Mutating a minibinder against a Knr4/Smi1-like protein

The target is a Knr4/Smi1-like domain-containing protein from Alteromonadales.

Target sequence: MFKCEPYLWEENKPTYNPDYLKKLECELQIKFPSEFLNFIELHFGDKPFYSSFKVGKGQSSIAHFLHCQESIDDTFDTYSISEQKEEIDEFLSNKIVPIAITFDSNLIAFDFRYKMAEPEVIFIISSQLEDEDKAIRHISENFHEFLATLENNDDEL

Starting binder: NEVSLEEAEELMFEFLEENRGKLDDPNVAWFRFKKRYPEALKSARRRIKVKVIFFFRHPEFMEKLRRERQ

Modelled complex:
């Protein structure tokens, strides 16, 4: 079972509303993988216990999975898909949709440009956004593989 | 109102100092900076963002930079 900290809702757990992600799917003409939809219903805004992943020759770490819910406060809203997508929309295709963020403000995203079913999971380097070839790195072929990588990296820490 | 890059950096330093020891999350810091100083974003958004994130993660370098600016 995937382990997370319920950091963003500790005092006031918000009710999950799937309609916001459905609306985003319509606006962008995409379809999120079923595994992601089931995952995010449980873990929206969460910080995973196993947060580290390899990318290129290096490593990075998830701060939070993003959410697509109604606005609450600065902390919760910081970690919304819409807020983080706004940071990249000027530079990258609207078919690239962030799903998690690091504390360096780099993004983990679905890339729906080439494969709608089970999109590639990519890493976006925020400081390199002017040059897409430098900004985007491959992480995994799909969401399932991405989650499996996380479980193996932080158990010992 | 639009501000110069130099003015945006000064607002950034004031924001970082105001929040020293009070806010540990660099992503929330950037979110709040954007809300407080939207005029600073028009001239150098990416460069200011990179600096906000960096100095919240590494406040020791903020102290060094302030000494060098004197």
């Amino acid at each position: 079972m995937f382990k997370c900290e319920p950091y963003l809702w500790e005092e006031n757990k918000p009710t999950y509303n799937p309609d916001y992600l459905k609306k985003l799917e319509c606006e962008l003409q995409i379809k999120f993988p079923s595994e992601f939809l089931n995952f995010i219903e449980l873990h929206f805004g969460d910080k995973p216990f196993y947060s580290s992943f390899k990318v290129g020759k290096g490593q990075s770490s998830i701060a939070h999975f993003l959410h697509c819910q109604e606005s609450i406060d600065d902390t919760f809203d910081t970690y919304s898909i819409s807020e983080q997508k706004e940071e990249i929309d000027e530079f990258l295709s609207n078919k690239i949709v962030p799903i998690a963020i690091t504390f360096d403000s780099n993004l983990i995203a679905f890339d729906f440009r080439y494969k709608m079913a089970e999109p590639e999971v990519i890493f976006i380097i925020s400081s390199q956004l002017e040059d897409e070839d430098k900004a985007i790195r491959h992480i995994s072929e799909n969401f399932h593989e991405f989650l499996a990588t996380l479980e193996n990296n932080d158990d010992e820490l | 109102n639009e501000v110069s890059l130099e003015e945006a950096e000064e607002l950034m330093f004031e924001f970082l100092e105001e929040n020293r020891g009070k806010l540990d999350d660099p992503n929330v810091a950037w979110f709040r900076f954007k809300k407080r100083y939207p005029e600073a974003l028009k001239s150098a958004r990416r460069r200011i963002k990179v600096k906000v994130i960096f100095f919240f993660r590494h406040p020791e370098f903020m102290e060094k930079l302030r000494r060098e600016r004197q």

All structures here are computed, so every effect on binding is a prediction rather than a measurement.

1. F31V+R45E. In the starting binder, our first reference, F31 on helix 2 rests against target D74, D77, T78 and E83, while R45 on helix 4 forms a salt bridge with target E87. The pair is predicted to be very harmful. No reliable binding arrangement emerges, plausibly because valine covers less surface and glutamate repels E87.

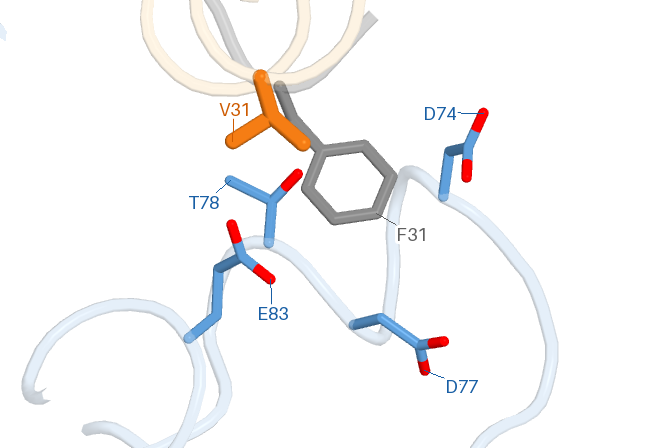
F31V beside target D74, D77, T78 and E83, with the old side chain gray, the new one orange and target residues blue. In every panel, a dashed line is a polar contact in that particular model; the description keeps to bonds found in a majority of the models.

2. F31K+R45E replaces the same ring beside target T78 and the same partner of target E87. This variant is predicted to be harmful. K31 pairs with target E83, but E45 sits near the like-charged E87, and binder K34 and R46 lose their bridges to target E83 and E130, respectively. Repulsion probably adds to the cost of removing the ring.

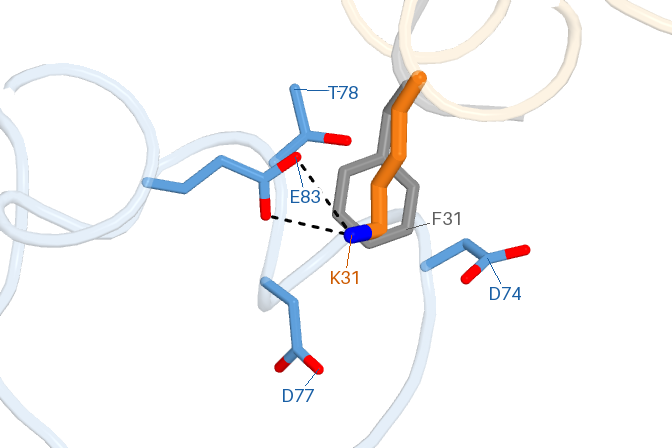
F31K with target D74, D77, T78 and E83.

3. N27I+W30R. On helix 2, N27 touches target I101 and hydrogen-bonds to Y79 and the T102 backbone; binder W30 hydrogen-bonds to target E87. The predicted effect is very harmful. I27 keeps nonpolar contact but cannot make those bonds, a likely cost. R30 bonds to target Q84, and binder R45 loses its bridge to E87.

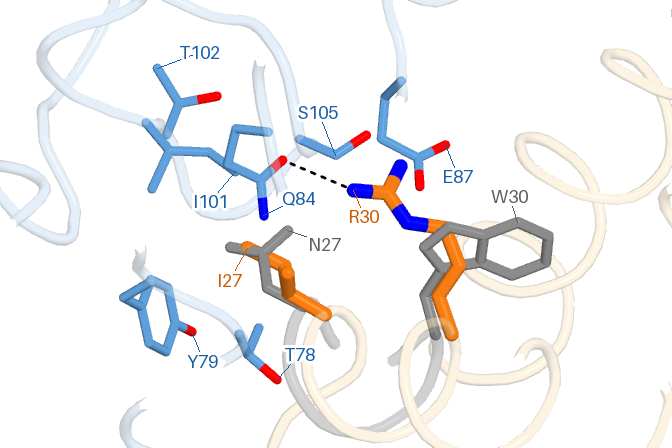
N27I+W30R among target Y79, Q84, E87, I101 and T102.

4. D25L+R57G. Binder loop residue D25 hydrogen-bonds to target Y79, and R57 on helix 4 pairs with target D104; both touch target F103. Replacing them is predicted to be very harmful. L25 only grazes the surface, G57 makes no lasting contact, and binder N27 loses its bond to Y79. The missing polar contacts may explain the drop.

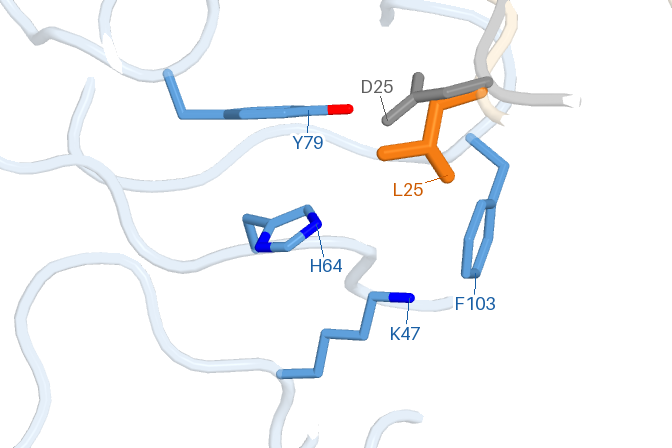
D25L near target K47, H64, Y79 and F103.

5. W30T+F31Y changes the binder's rings facing target E87 and T78. Together, the mutations are predicted to be harmful. Y31 keeps the partners of phenylalanine, whereas T30 falls out of contact. Either lost bulk at position 30 or the added hydroxyl at 31 could be responsible.

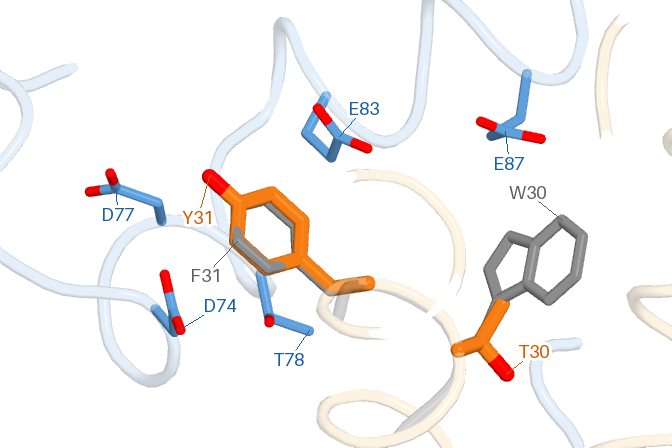
W30T+F31Y with target D74, D77, T78, E83 and E87.

6. K34Y+R46K. K34 on helix 2 bridges target E83 and E87, and R46 on helix 4 pairs with target E130. The result is predicted to be harmful. K46 preserves its bridge, but Y34 finds no stable partner, and binder K35 switches from target D74 to E83. This acidic patch seems to prefer lysine at 34.

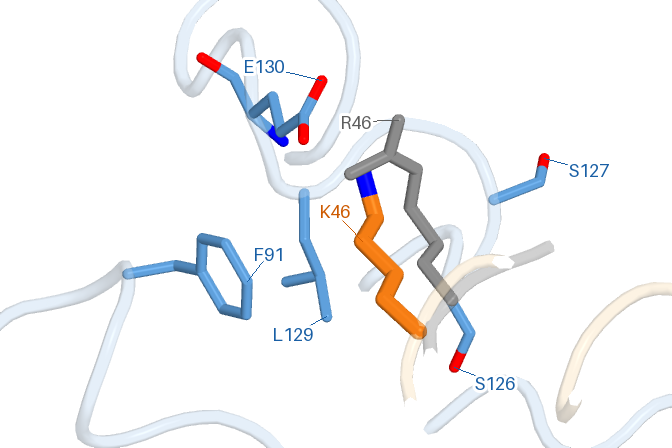
R46K near target F91, L129 and E130.

7. L16F+F56K. Neither L16 on helix 1 nor F56 on helix 4 consistently touches the target. The variant is predicted to be very helpful and becomes the reference. The new residues also lack steady contacts, but the binder shifts: its A44 and R45 now meet target F91, and R45 leaves target E87. Helix 4 also engages through I48, K51 and F55. The benefit looks indirect, and the contacts do not reveal which mutation causes it.

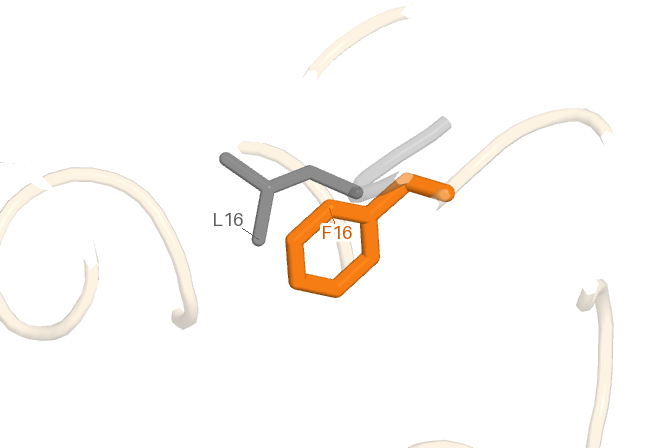
L16F, with no target residue near enough to draw.

8. I48R+K51Y. Binder I48 lies against target F91 and L129, while binder K51 bridges to target E87 and hydrogen-bonds to S105. This combination is predicted to be harmful. R48 takes over the E87 bridge and Y51 keeps a bond to S105, but binder R45 loses contact with F91. A charge may be poorly suited to that hydrophobic patch.

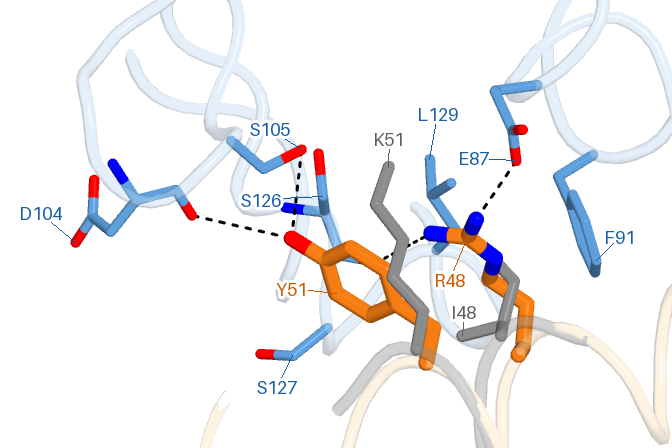
I48R+K51Y among target E87, F91, D104, S105, S126 and L129.

9. R45A+I48L. Binder R45 touches target F91 and pairs with E130; binder I48 covers target F91 and L129. The change is predicted to be harmless, with no real gain, so the reference stays. A45 has little contact, while L48 keeps the hydrophobic packing and reaches E130. The arginine appears dispensable in this pose, unless leucine compensates.

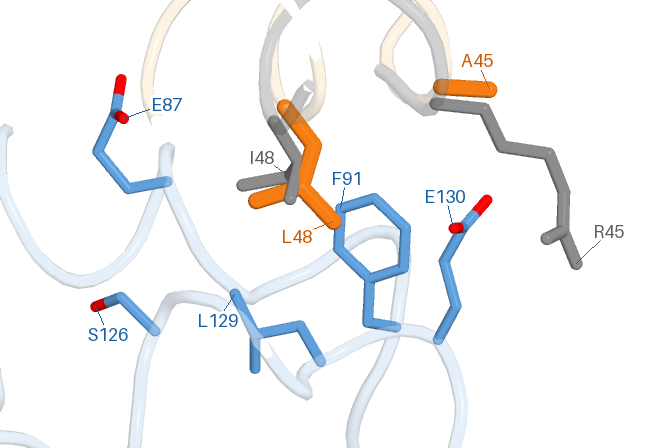
R45A+I48L with target F91, L129 and E130.

10. W30F+I48L combines the same mutation beside target F91 and L129 with replacement of the tryptophan bonded to target E87. The prediction is essentially neutral, and neither mutation is kept. L48 packs as before and F30 just brushes E87, suggesting that the tryptophan's hydrogen bond matters little.

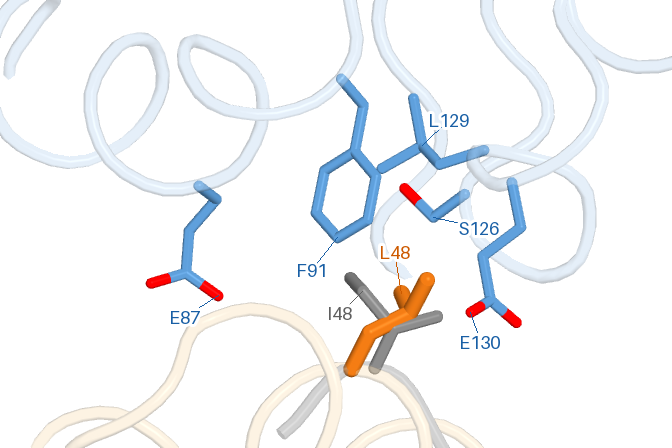
I48L beside target F91, L129 and E130.

11. N27H+K34R. Binder N27 sits among target Y79, I101 and T102, and binder K34 spans target E83 and E87. These mutations are predicted to be harmful. H27 retains the hydrogen bonds and R34 adds a bridge to target E86, so their own contacts do not explain it. As with K34Y, binder K35 leaves target D74 for E83, which may contribute.

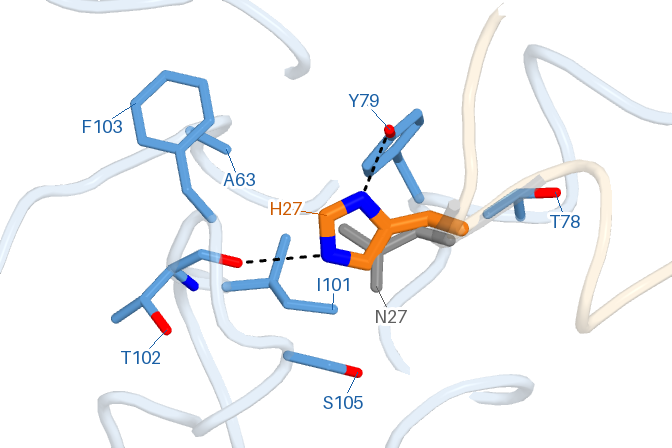
N27H among target Y79, I101, T102, F103 and S105.

12. F31Q+K35I changes the helix 2 ring over target T78 and the lysine paired with target D74. The pair is predicted to be very harmful. The binder has no dependable placement, perhaps because neighboring packing and charge anchors disappear together.

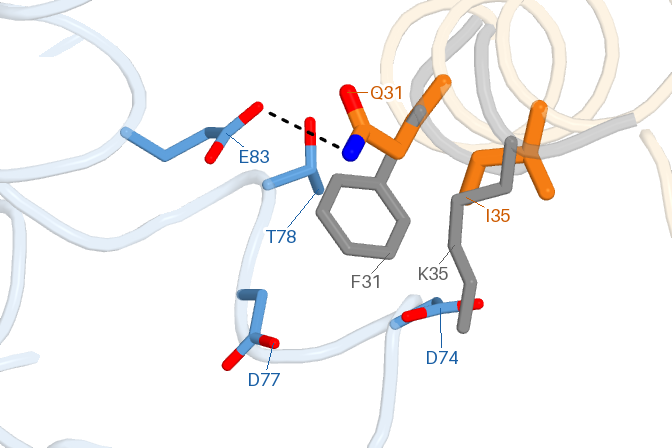
F31Q+K35I with target D74, D77, T78 and E83.

13. F31T+A44N. Binder F31 covers the patch around target T78, and A44 on helix 4 touches target E90 and F91. A harmful effect is predicted. T31 hydrogen-bonds to T78 and N44 to E90, but these bonds probably cannot repay the loss of the ring's broad packing.

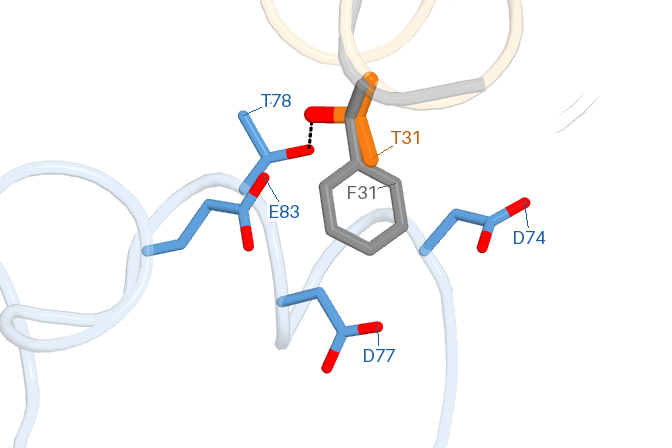
F31T beside target D74, D77, T78 and E83.

14. G21D+V52A. G21 lies in a binder loop without lasting target contact, and V52 on helix 4 rests on target S127. This variant is predicted to be helpful and becomes the reference. D21 stays off the interface and A52 scarcely reaches S127. Binder D25 gains packing against target Y79, as does binder I48 against target E130, while W30 loses its bond to target E87. A smaller side chain might let helix 4 settle, although a loop effect is also possible.

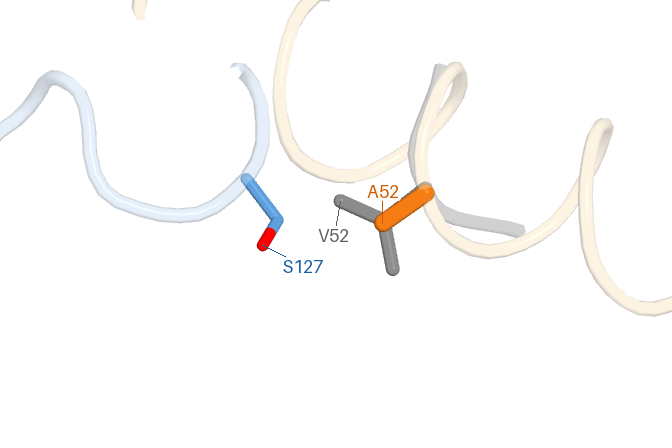
V52A next to target S127.

15. A44L+R47P. On helix 4, A44 fits against target E90 and F91, and R47 skims target E87. The variant is predicted to be very harmful. The pose moves, neither new residue holds a contact, and binder R45 and I48 lose interactions with target E130. Proline likely distorts the helix, and leucine may be too bulky here.

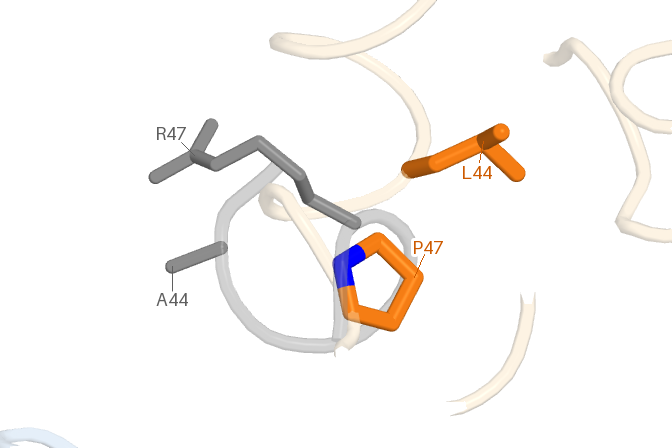
A44L+R47P, with the old binder overlaid on the new pose and no target residue close enough to draw.

16. W30K+F55H. Binder W30 now only grazes target E87, while F55 on helix 4 lies against target D104 and S105. Swapping both is predicted to be very harmful. No convincing complex forms, leaving no contacts to interpret. The original hydrophobic rings may support the interface or the binder's own fold.

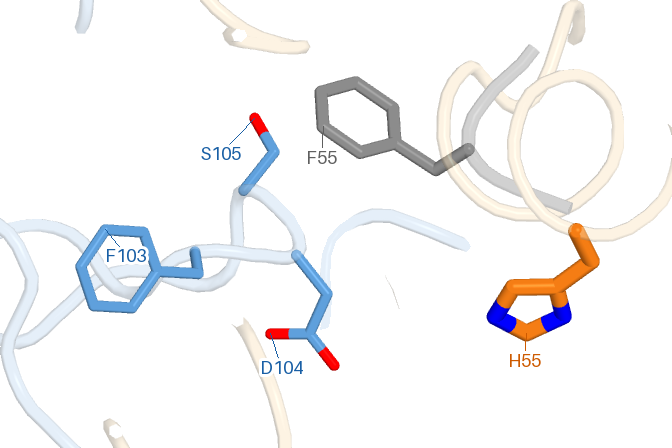
F55H overlaid on the earlier design's pose, beside target F103, D104 and S105.

17. F31I+R32D. Binder F31 spans target D74, D77, T78 and E83, and its neighbor R32 forms a salt bridge with D74. This is predicted to be harmful. I31 retains only T78 and E83, and D32 puts a negative charge beside D74, so reduced packing and repulsion probably both contribute.

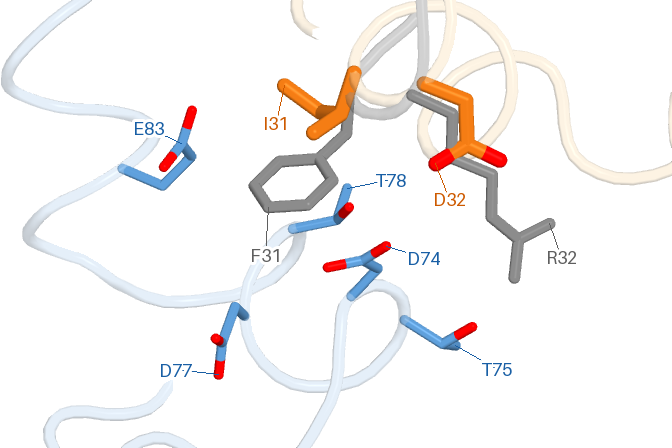
F31I+R32D with target D74, T75, D77, T78 and E83.

The best design is variant 14, which carries L16F+G21D+V52A+F56K. It is predicted to be far better than the start, with a confidently modeled interface.

Final binder: NEVSLEEAEELMFEFFEENRDKLDDPNVAWFRFKKRYPEALKSARRRIKVKAIFFKRHPEFMEKLRRERQ

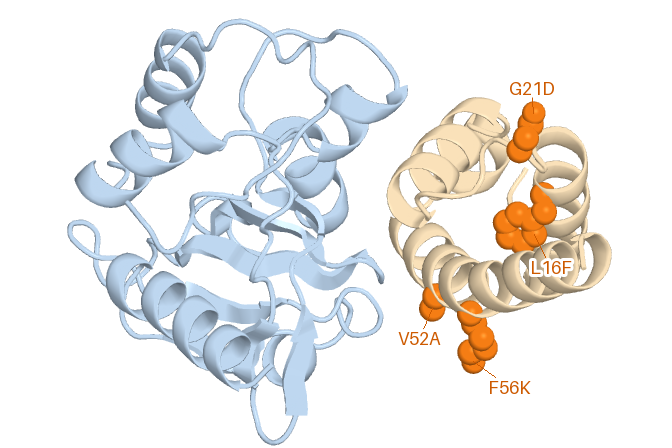
The final complex, with the target pale blue, the binder pale orange and side chains that differ from the start as orange spheres.

The predictions favor a binder that meets this acidic target with positive charges around well-fitted hydrophobic side chains. On helix 2, that means phenylalanine at 31 over target T78, R32 and K35 facing target D74, and lysine at 34 between target E83 and E87. Nearby, compact polar D25 and N27 hydrogen-bond to target Y79 and the T102 backbone, respectively, while binder V28 covers target T75 and T78. An aromatic residue seems preferable at binder position 30.

On helix 4, the models favor small A44 against target E90 and F91, isoleucine or leucine at 48 against target F91 and L129, K51 reaching target E87 and S105, and F55 against target D104 and S105. They disfavor acids facing target D74 or E87, replacements for binder F31, and proline within helix 4. Because the mutations come in pairs, these individual preferences remain inferences. The predicted gains come from changes outside the interface or at its edge that leave the helix 2 anchors intact.